# Side-chain swaps in an antibody Fv against a Segatella copri DUF4248 protein

The site on this DUF4248 domain-containing protein from Segatella copri posed a mixed chemical problem. Aromatic and aliphatic side chains lay among charged residues and exposed backbone, so a binder had to cover a nonpolar surface without leaving the neighboring polar groups unpaired.

Target sequence: MEQNKDNFKIREYGRMELAAKYCNCIMPESVWKKFRRWMHLYPGLMEQLAAIGYTERSRSFTPAQVRLIVDALGEP

Starting antibody Fv: VH: QVQLQESGPGLVAPSQSLSITCTVSGFSLTDKSVNWVRQPPGKGLEWLGMIRSDGSTNYNSALKSRLSISKDNSKSQVFLKMNSLHTDDTARYYCARLVRRALDYWGQGTTLTVSS VL: DIVLTQSPASLSASVGETVTITCRASGNVIIRLAWYQQKQGKSPQLLVYYAEILEDGVPSRFSGSGSGTQYSLKINSLQPDDFGSYYCQHDDNYVVTFGGGTKLEIK

Folding the sequences together gives this model.
Amino acid sequence: MEQNKDNFKIREYGRMELAAKYCNCIMPESVWKKFRRWMHLYPGLMEQLAAIGYTERSRSFTPAQVRLIVDALGEP
Amino acid sequence: QVQLQESGPGLVAPSQSLSITCTVSGFSLTDKSVNWVRQPPGKGLEWLGMIRSDGSTNYNSALKSRLSISKDNSKSQVFLKMNSLHTDDTARYYCARLVRRALDYWGQGTTLTVSS
Amino acid sequence: DIVLTQSPASLSASVGETVTITCRASGNVIIRLAWYQQKQGKSPQLLVYYAEILEDGVPSRFSGSGSGTQYSLKINSLQPDDFGSYYCQHDDNYVVTFGGGTKLEIK
Repeated sequence: MEQNKDNFKIREYGRMELAAKYCNCIMPESVWKKFRRWMHLYPGLMEQLAAIGYTERSRSFTPAQVRLIVDALGEP
Repeated sequence: QVQLQESGPGLVAPSQSLSITCTVSGFSLTDKSVNWVRQPPGKGLEWLGMIRSDGSTNYNSALKSRLSISKDNSKSQVFLKMNSLHTDDTARYYCARLVRRALDYWGQGTTLTVSS
Repeated sequence: DIVLTQSPASLSASVGETVTITCRASGNVIIRLAWYQQKQGKSPQLLVYYAEILEDGVPSRFSGSGSGTQYSLKINSLQPDDFGSYYCQHDDNYVVTFGGGTKLEIK
């Protein structure tokens, strides 16, 4: 079953934790894959995240990075 | 299972006020925004406004002076109030949930007729 | 303020045809565009969000595309159940705008 999506706030999230708030997916690998695709679909978002510290090695999003994602994709 | 359900008076006289209630289930009003949309007979969709998870509101600028949206988080209810009704306000009124920049779940709508 | 202009306003087509409905925005909406289907007497139903992502349960014969100010909804191989009205929608910083709609009728 999917994670509980009821209590979303702007804060630090693990990348799978945040992706699960957005995705109605049963399989964990599908959750990140879908969410990553949505982030890349929004022009300029990945560049903005990189400018405030996000890298390919990041395991979490800072509150500022979460704000950028929510500004682009909306609330989950 | 996410659901939204509107309830309202059905028929109201001109110059009176409208109150419609949207009752939600399957999600918390502290987590999601709820929007009001209306559709006059045979016409398109017109956004009225929303109330966000933190209680802040945004309104259609053309209707703002007549609209008030509020909620009761503990009862899972969102309220639309519209003052100074005209016959032009005759429409089906929907509430809908906003996630991912889109309205993913809609209520069935409730019809308001404004007539003498 | 973003204005969404849909075209055509109405369209007649036969079962099995492929149709395309367009939505033009008065400014760059940056893929923040959704499509809805509304069958006669029913509530709108979300088809596409983020310009091209199908909502769960929507048949793959529907597809969304576009960028900047120009967006399209394509319906391949029309089915009888596809006739109705279609709306595009944009959310600009919690201000929601709908296009004027496209009525799709059986020829």

All structures and binding outcomes here were predicted, not measured, and may be mistaken. Numbering is sequential along each chain. Binder residues are marked heavy-chain or light-chain, and unmarked residues belong to the target.

In the starting model, the light chain covered W38, L41, Y42 and P43 and formed salt bridges with K34 and R37. The heavy chain gripped the target's C-terminal stretch, from D71 to P76. Each candidate was made from the best design so far, called the parent, and compared with it.

## Light-chain R32V + Y50D

Light-chain R32, in CDR-L1, packed against Y42 and hydrogen-bonded to it and to the D71 backbone. Light-chain Y50, in CDR-L2, lay against W38 and L73 and bonded to the L73 backbone. The pair was notable for a large predicted loss of binding. No reliable pose emerged. Shrinking both residues while placing a charge beside nonpolar groups may have been responsible, but the swaps could not be separated.

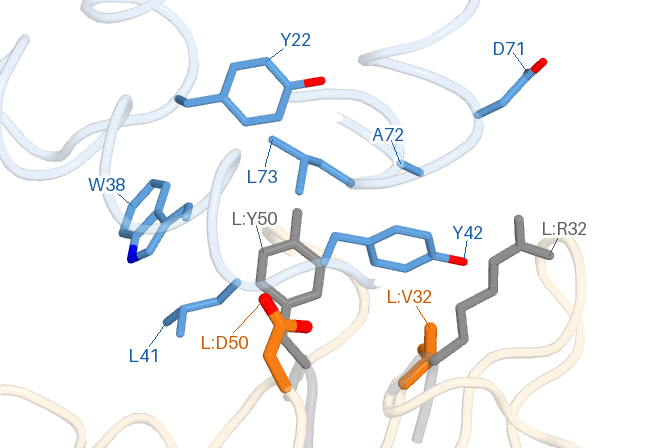
Light-chain R32V + Y50D near target W38, Y42, D71 and L73, with old side chains in gray, new ones in orange and target residues in blue. Only one of the repeated predictions is pictured each time, with dashes for its possible hydrogen bonds; the text follows the consensus of the predictions, so the two can differ.

## Heavy-chain R100N

Heavy-chain R100, in CDR-H3, packed against Y22 and shared a backbone-to-backbone hydrogen bond with E75. The predicted effect of the swap was neutral, and the parent was kept. Asparagine lost both contacts but touched W38, while light-chain Y94 gained a bond to the E75 backbone, possibly compensating.

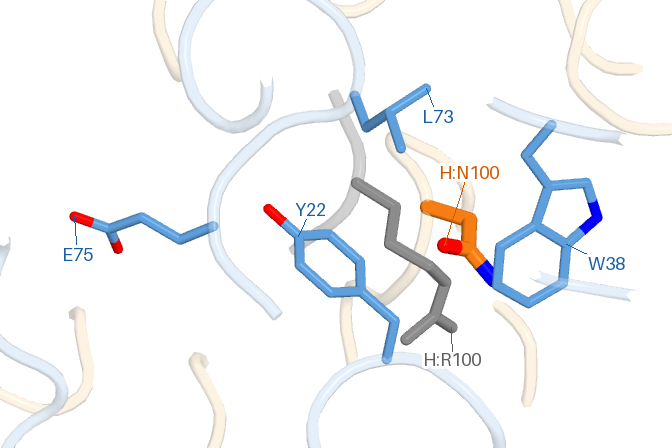
Heavy-chain R100N with target Y22, W38, L73 and E75.

## Heavy-chain R100M

Methionine replaced the same arginine, which touched Y22 and E75. With this swap, the complex was expected to be less stable. Methionine packed against Y22, W38 and L73 but lacked the E75 bond. Light-chain Y49 and Y50 gained hydrogen bonds, yet the latter lost its packing on W38, suggesting that the new nonpolar contact displaced a useful one.

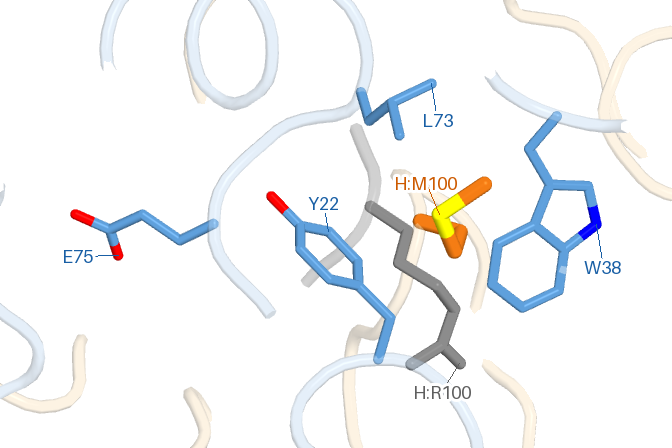
Heavy-chain R100M with target Y22, W38, L73 and E75.

## Heavy-chain S28R + light-chain Y49A

Heavy-chain S28, in CDR-H1, had no stable target contact, whereas the framework residue light-chain Y49 packed against W38. The candidate's predicted affinity was lower than the parent's. The arginine formed a salt bridge with D6, but the alanine made no lasting contact. An exposed ion pair may have been poor payment for lost aromatic packing.

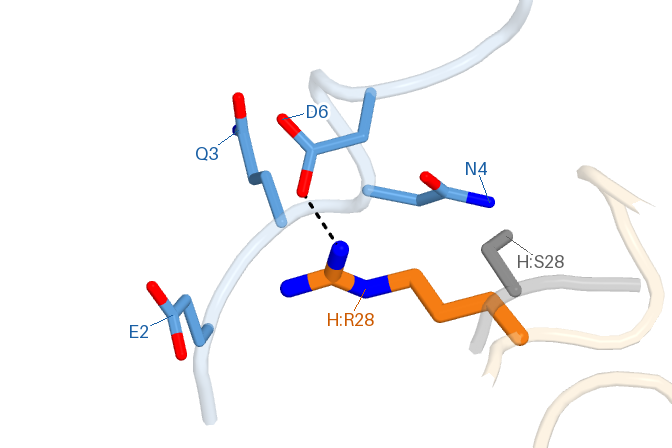
Heavy-chain S28R with target E2, Q3, N4 and D6.

## Light-chain R32H + Y50N

These swaps replaced the arginine that held Y42 and D71 and the tyrosine that held W38 and L73. Together they left predicted binding essentially unmoved and were not retained. Histidine packed against Y42 and L73 and bonded to the A72 backbone, while asparagine still touched W38. Contacts gained elsewhere, including a salt bridge from heavy-chain R97 to D6, may have offset the losses.

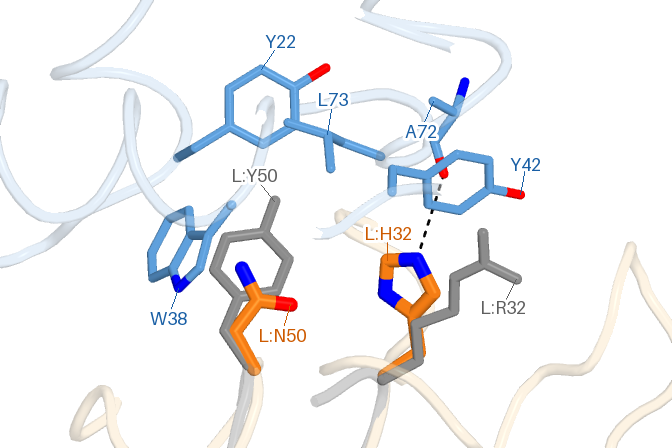
Light-chain R32H + Y50N with target W38, Y42, A72 and L73, the old binder overlaid on the new pose.

## Light-chain Y49P

This swap alone removed the framework tyrosine that rested on W38. Modelled binding dropped. Proline, like alanine before it, made no persistent contact, consistent with a need for a side chain that reaches the target. It may also have strained the framework backbone.

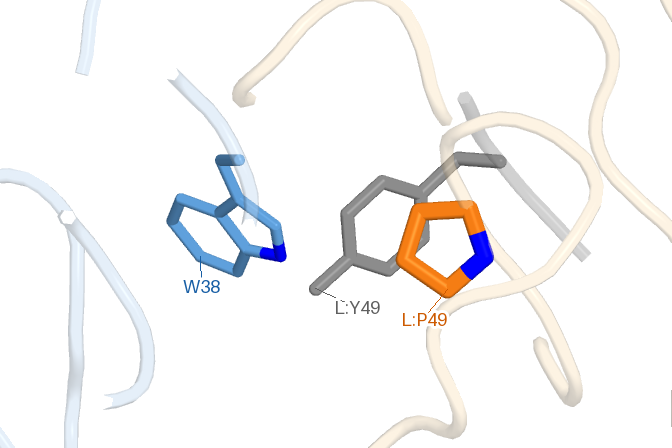
Light-chain Y49P with target W38.

## Heavy-chain R100Y + light-chain R32Y

Tyrosines replaced the heavy-chain arginine at Y22 and E75 and the light-chain arginine at Y42 and D71. This combination stood out for severely impairing predicted binding. The model gave no dependable pose. Two bulky rings may have crowded the interface, although neither could be blamed individually.

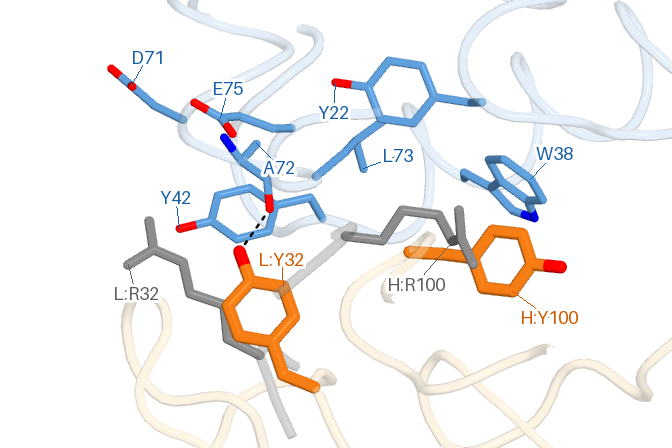
Heavy-chain R100Y + light-chain R32Y with target Y22, Y42, D71 and E75.

## Light-chain I53V

Light-chain I53, in CDR-L2, packed against W38 and L41. The computed verdict on valine was favorable, and this candidate became the parent. Valine kept the W38 contact and gave up L41. The contacts alone did not explain the gain, though a smaller branched side chain may have fitted more easily against the helix.

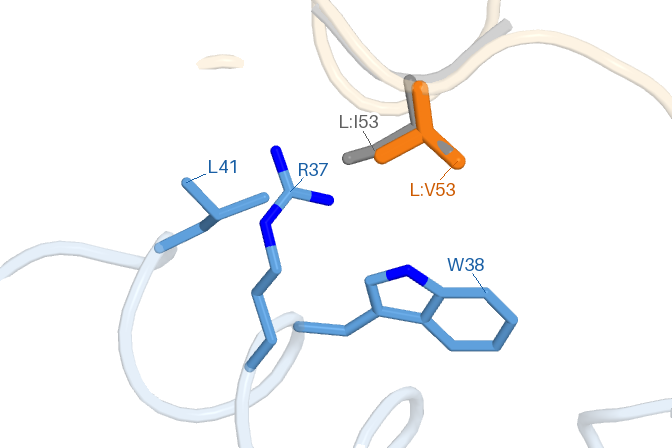
Light-chain I53V with target R37, W38 and L41.

## Heavy-chain G26H + light-chain V53Y

Heavy-chain G26, in CDR-H1, only grazed D6, and light-chain V53 rested on W38. With both swaps, the complex was predicted to lose stability. Histidine found no steady partner, while tyrosine packed against K34 and W38. The result fitted a preference for a small residue at light-chain 53, but replacing the glycine could also have contributed.

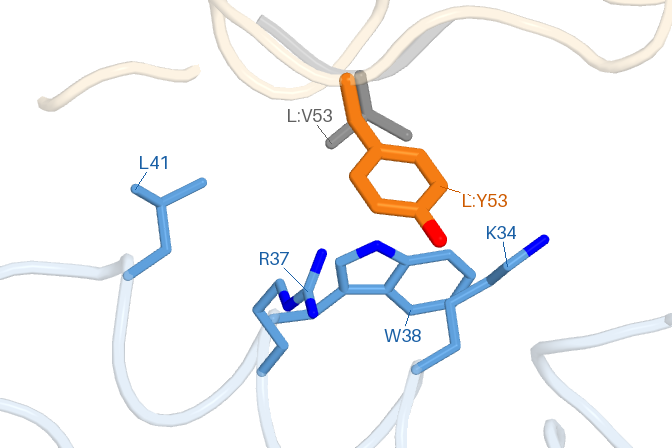
Light-chain V53Y with target K34, R37, W38 and L41.

## Heavy-chain F27I + light-chain Y50K

Heavy-chain F27, in CDR-H1, brushed D6, and light-chain Y50 contacted W38 and L73. Predicted affinity was far below the parent's, and no trustworthy pose was found. Both charged replacements at light-chain 50 had now accompanied large losses, whereas neutral asparagine had not. Charge may have been unwelcome there, although each result involved a second swap.

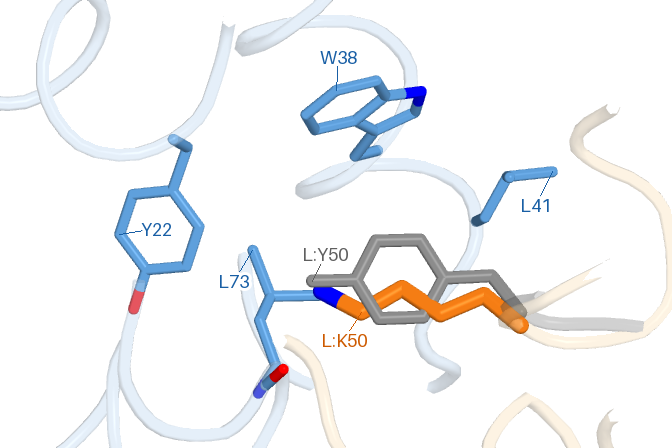
Light-chain Y50K with target Y22, W38, L41 and L73, the variant overlaid on the parent's pose.

## Heavy-chain R101V + light-chain Y94H

Heavy-chain R101, in CDR-H3, bonded to the D71 backbone and packed against L73 and G74. Light-chain Y94, in CDR-L3, leaned on E75. The pair pushed predicted binding neither up nor down, so the parent stood. Both new residues made only glancing contact, and light-chain R32 lost its packing on Y42. Why these losses cost so little was unclear.

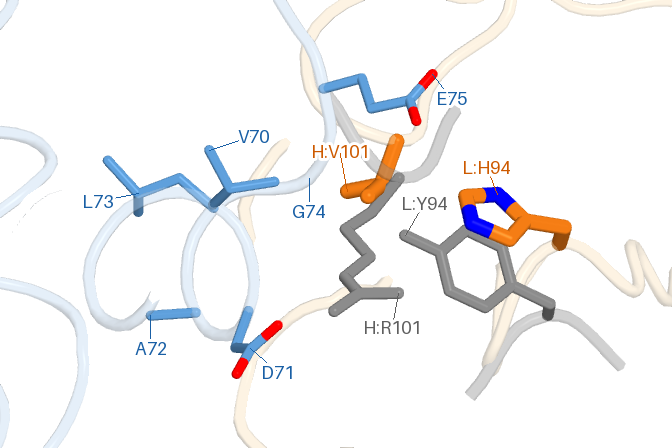
Heavy-chain R101V + light-chain Y94H with target D71, L73, G74 and E75.

## Heavy-chain T30S + light-chain R32F

Heavy-chain T30, in CDR-H1, scarcely reached N7, while light-chain R32 engaged Y42 and the D71 backbone. Modelled binding rose, and both swaps were carried forward. Serine made no stable contact, and phenylalanine packed against Y42 and L73.

The pose also shifted. Heavy-chain R97 gained a salt bridge with D6, heavy-chain R100 reached P76, and light-chain I30 reached L41. Light-chain I31 left L41 and Y42, and light-chain Y49 left W38. A nonpolar ring plausibly suited the surface between Y42 and L73, but its effect was not isolated, and the similar tyrosine had fared poorly with a different partner swap.

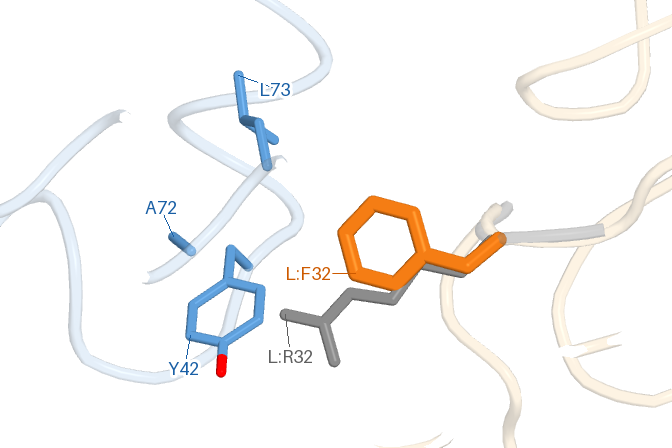
Light-chain R32F with target Y42, A72 and L73, the old binder overlaid on the new pose.

## Light-chain I30Y

Light-chain I30, in CDR-L1, packed against L41, Y42 and P43. The swap was of interest because it weakened predicted binding. Tyrosine kept only P43, suggesting that its long, flat side chain could not nestle where isoleucine had.

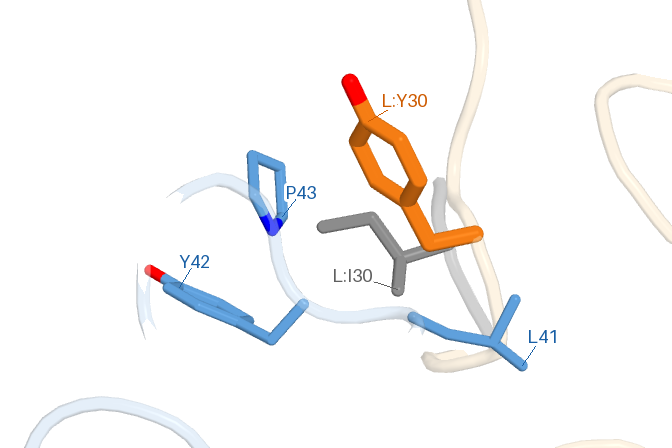
Light-chain I30Y with target L41, Y42 and P43.

## Light-chain L54Q

Light-chain L54, in CDR-L2, made marginal contact with N24. The computed assessment was neutral, and the swap was not kept. Glutamine stayed equally peripheral, which probably explained the tolerance, although heavy-chain K32 picked up a contact with D6.

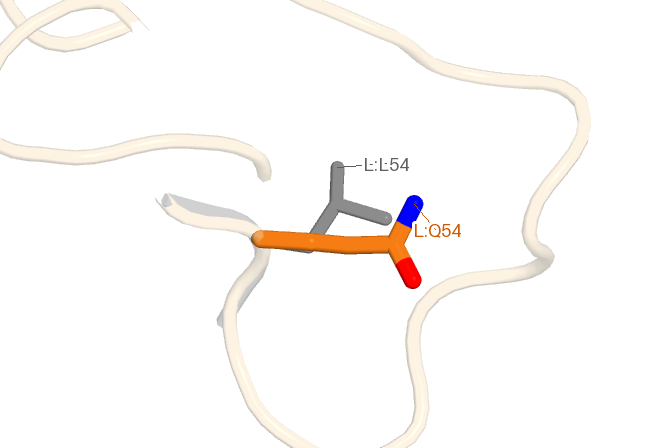
Light-chain L54Q, with no target residue close enough to be drawn.

## Heavy-chain R100K

In this parent, heavy-chain R100 packed against Y22 and P76 and kept its backbone bond with E75. With lysine, the complex was expected to be as stable as before, and arginine was retained. Lysine reproduced all these contacts, implying that the guanidinium group was dispensable.

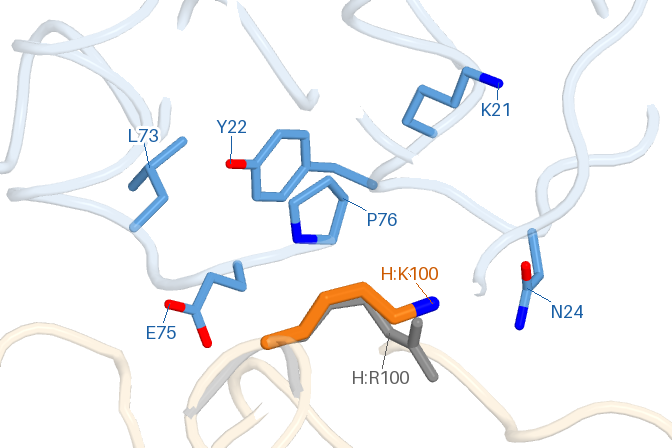
Heavy-chain R100K with target Y22, E75 and P76.

## Heavy-chain V99P + light-chain D56N

Heavy-chain V99, in CDR-H3, packed against P76, and light-chain D56, in CDR-L2, by now only skimmed N24. Predicted affinity matched that of the parent, which was kept. Proline merely brushed E75 and P76, and heavy-chain K32 lost its bond to the P76 backbone. Asparagine packed against N24, and new hydrogen bonds formed to D6, N24 and E75, so gains and losses may have cancelled.

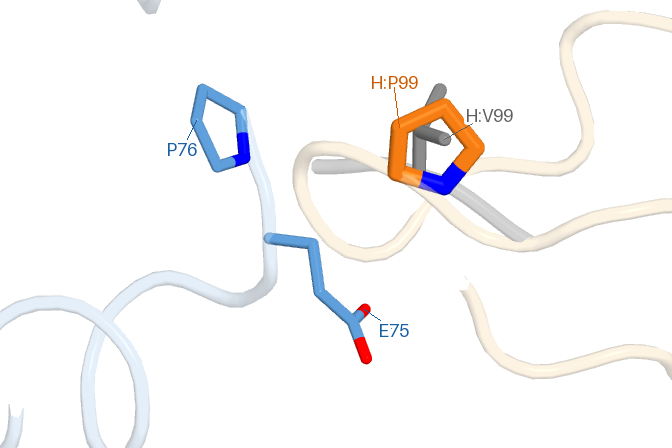
Heavy-chain V99P with target E75 and P76.

## Light-chain D91Q

Light-chain D91, in CDR-L3, had no persistent target contact. The swap moved predicted binding very little and was not adopted. Glutamine also stayed clear of the target, which likely made the lost charge unimportant.

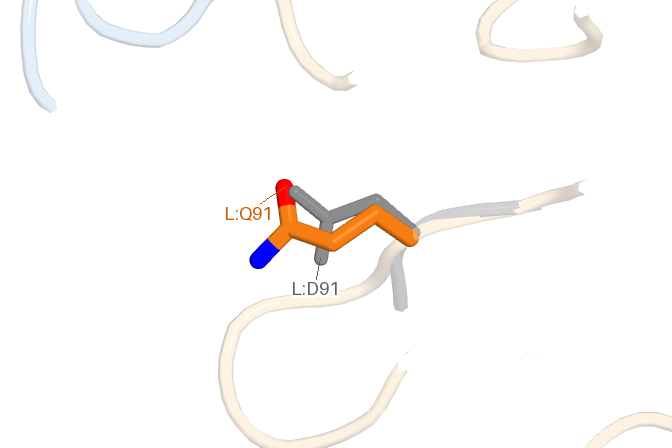
Light-chain D91Q, with no target residue close enough to be drawn.

## Heavy-chain R101G

Heavy-chain R101 now bonded to the D71 and A72 backbone and packed against L73. With glycine, modelled binding fell sharply. The position lost steady contact, and heavy-chain K32 lost its bond to P76. Since valine had been tolerated in an earlier pair, the likelier cause was lost bulk or a loosened CDR-H3 rather than lost charge alone.

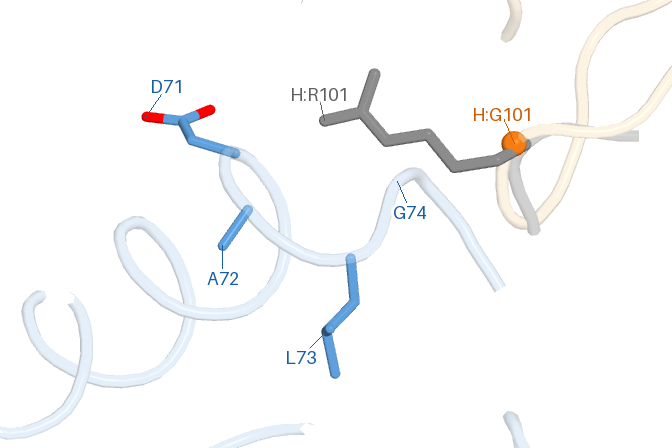
Heavy-chain R101G with target D71, A72, L73 and G74.

## The resulting design

The best design carried light-chain I53V + R32F and heavy-chain T30S. It was predicted to bind far better than the starting Fv, with a confidently modelled interface.

Final sequence: VH: QVQLQESGPGLVAPSQSLSITCTVSGFSLSDKSVNWVRQPPGKGLEWLGMIRSDGSTNYNSALKSRLSISKDNSKSQVFLKMNSLHTDDTARYYCARLVRRALDYWGQGTTLTVSS VL: DIVLTQSPASLSASVGETVTITCRASGNVIIFLAWYQQKQGKSPQLLVYYAEVLEDGVPSRFSGSGSGTQYSLKINSLQPDDFGSYYCQHDDNYVVTFGGGTKLEIK

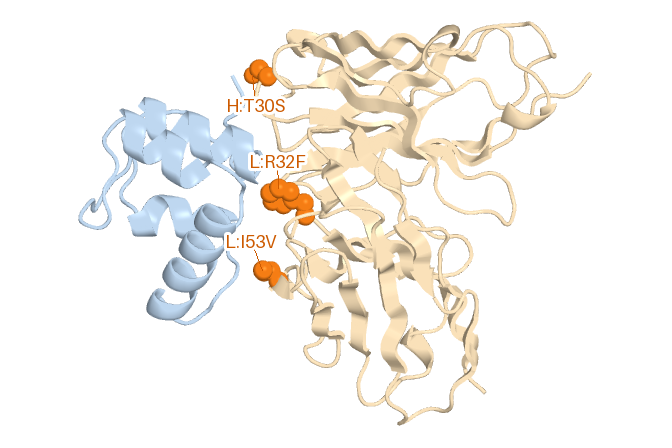
The final complex, with the target in pale blue, the binder in pale orange and the side chains that differ from the start as orange spheres.

## What the predictions favored

The predictions favored closely fitted cover for the target's nonpolar surface. This meant a branched aliphatic residue at light-chain 30 against L41, Y42 and P43, and a small valine at light-chain 53 against W38. Phenylalanine at light-chain 32 spanned Y42 and L73, though it was tested only in a pair. Tyrosines at light-chain 49 and 50 combined reach with hydrogen bonding. In the final model, the first bonded to N24 and the Y22 backbone, and the second packed against Y22 and W38 while bonding to the L73 backbone.

At the target's C-terminal stretch, the models favored a substantial side chain at heavy-chain 101 and accepted arginine, lysine or asparagine at heavy-chain 100. Heavy-chain K32 and V99 held P76. Salt bridges from heavy-chain R97 to D6 and from light-chain E52 to K34 and R37 flanked the interface, but were never tested directly.

Single swaps argued against glycine at heavy-chain 101, methionine at heavy-chain 100, proline at light-chain 49 and tyrosine at light-chain 30. Paired swaps cautioned, less firmly, against charge at light-chain 50, alanine at light-chain 49, a large ring at light-chain 53, and simultaneous tyrosines at heavy-chain 100 and light-chain 32. Overall, side-chain fit appeared to matter more to predicted binding than simply adding contacts.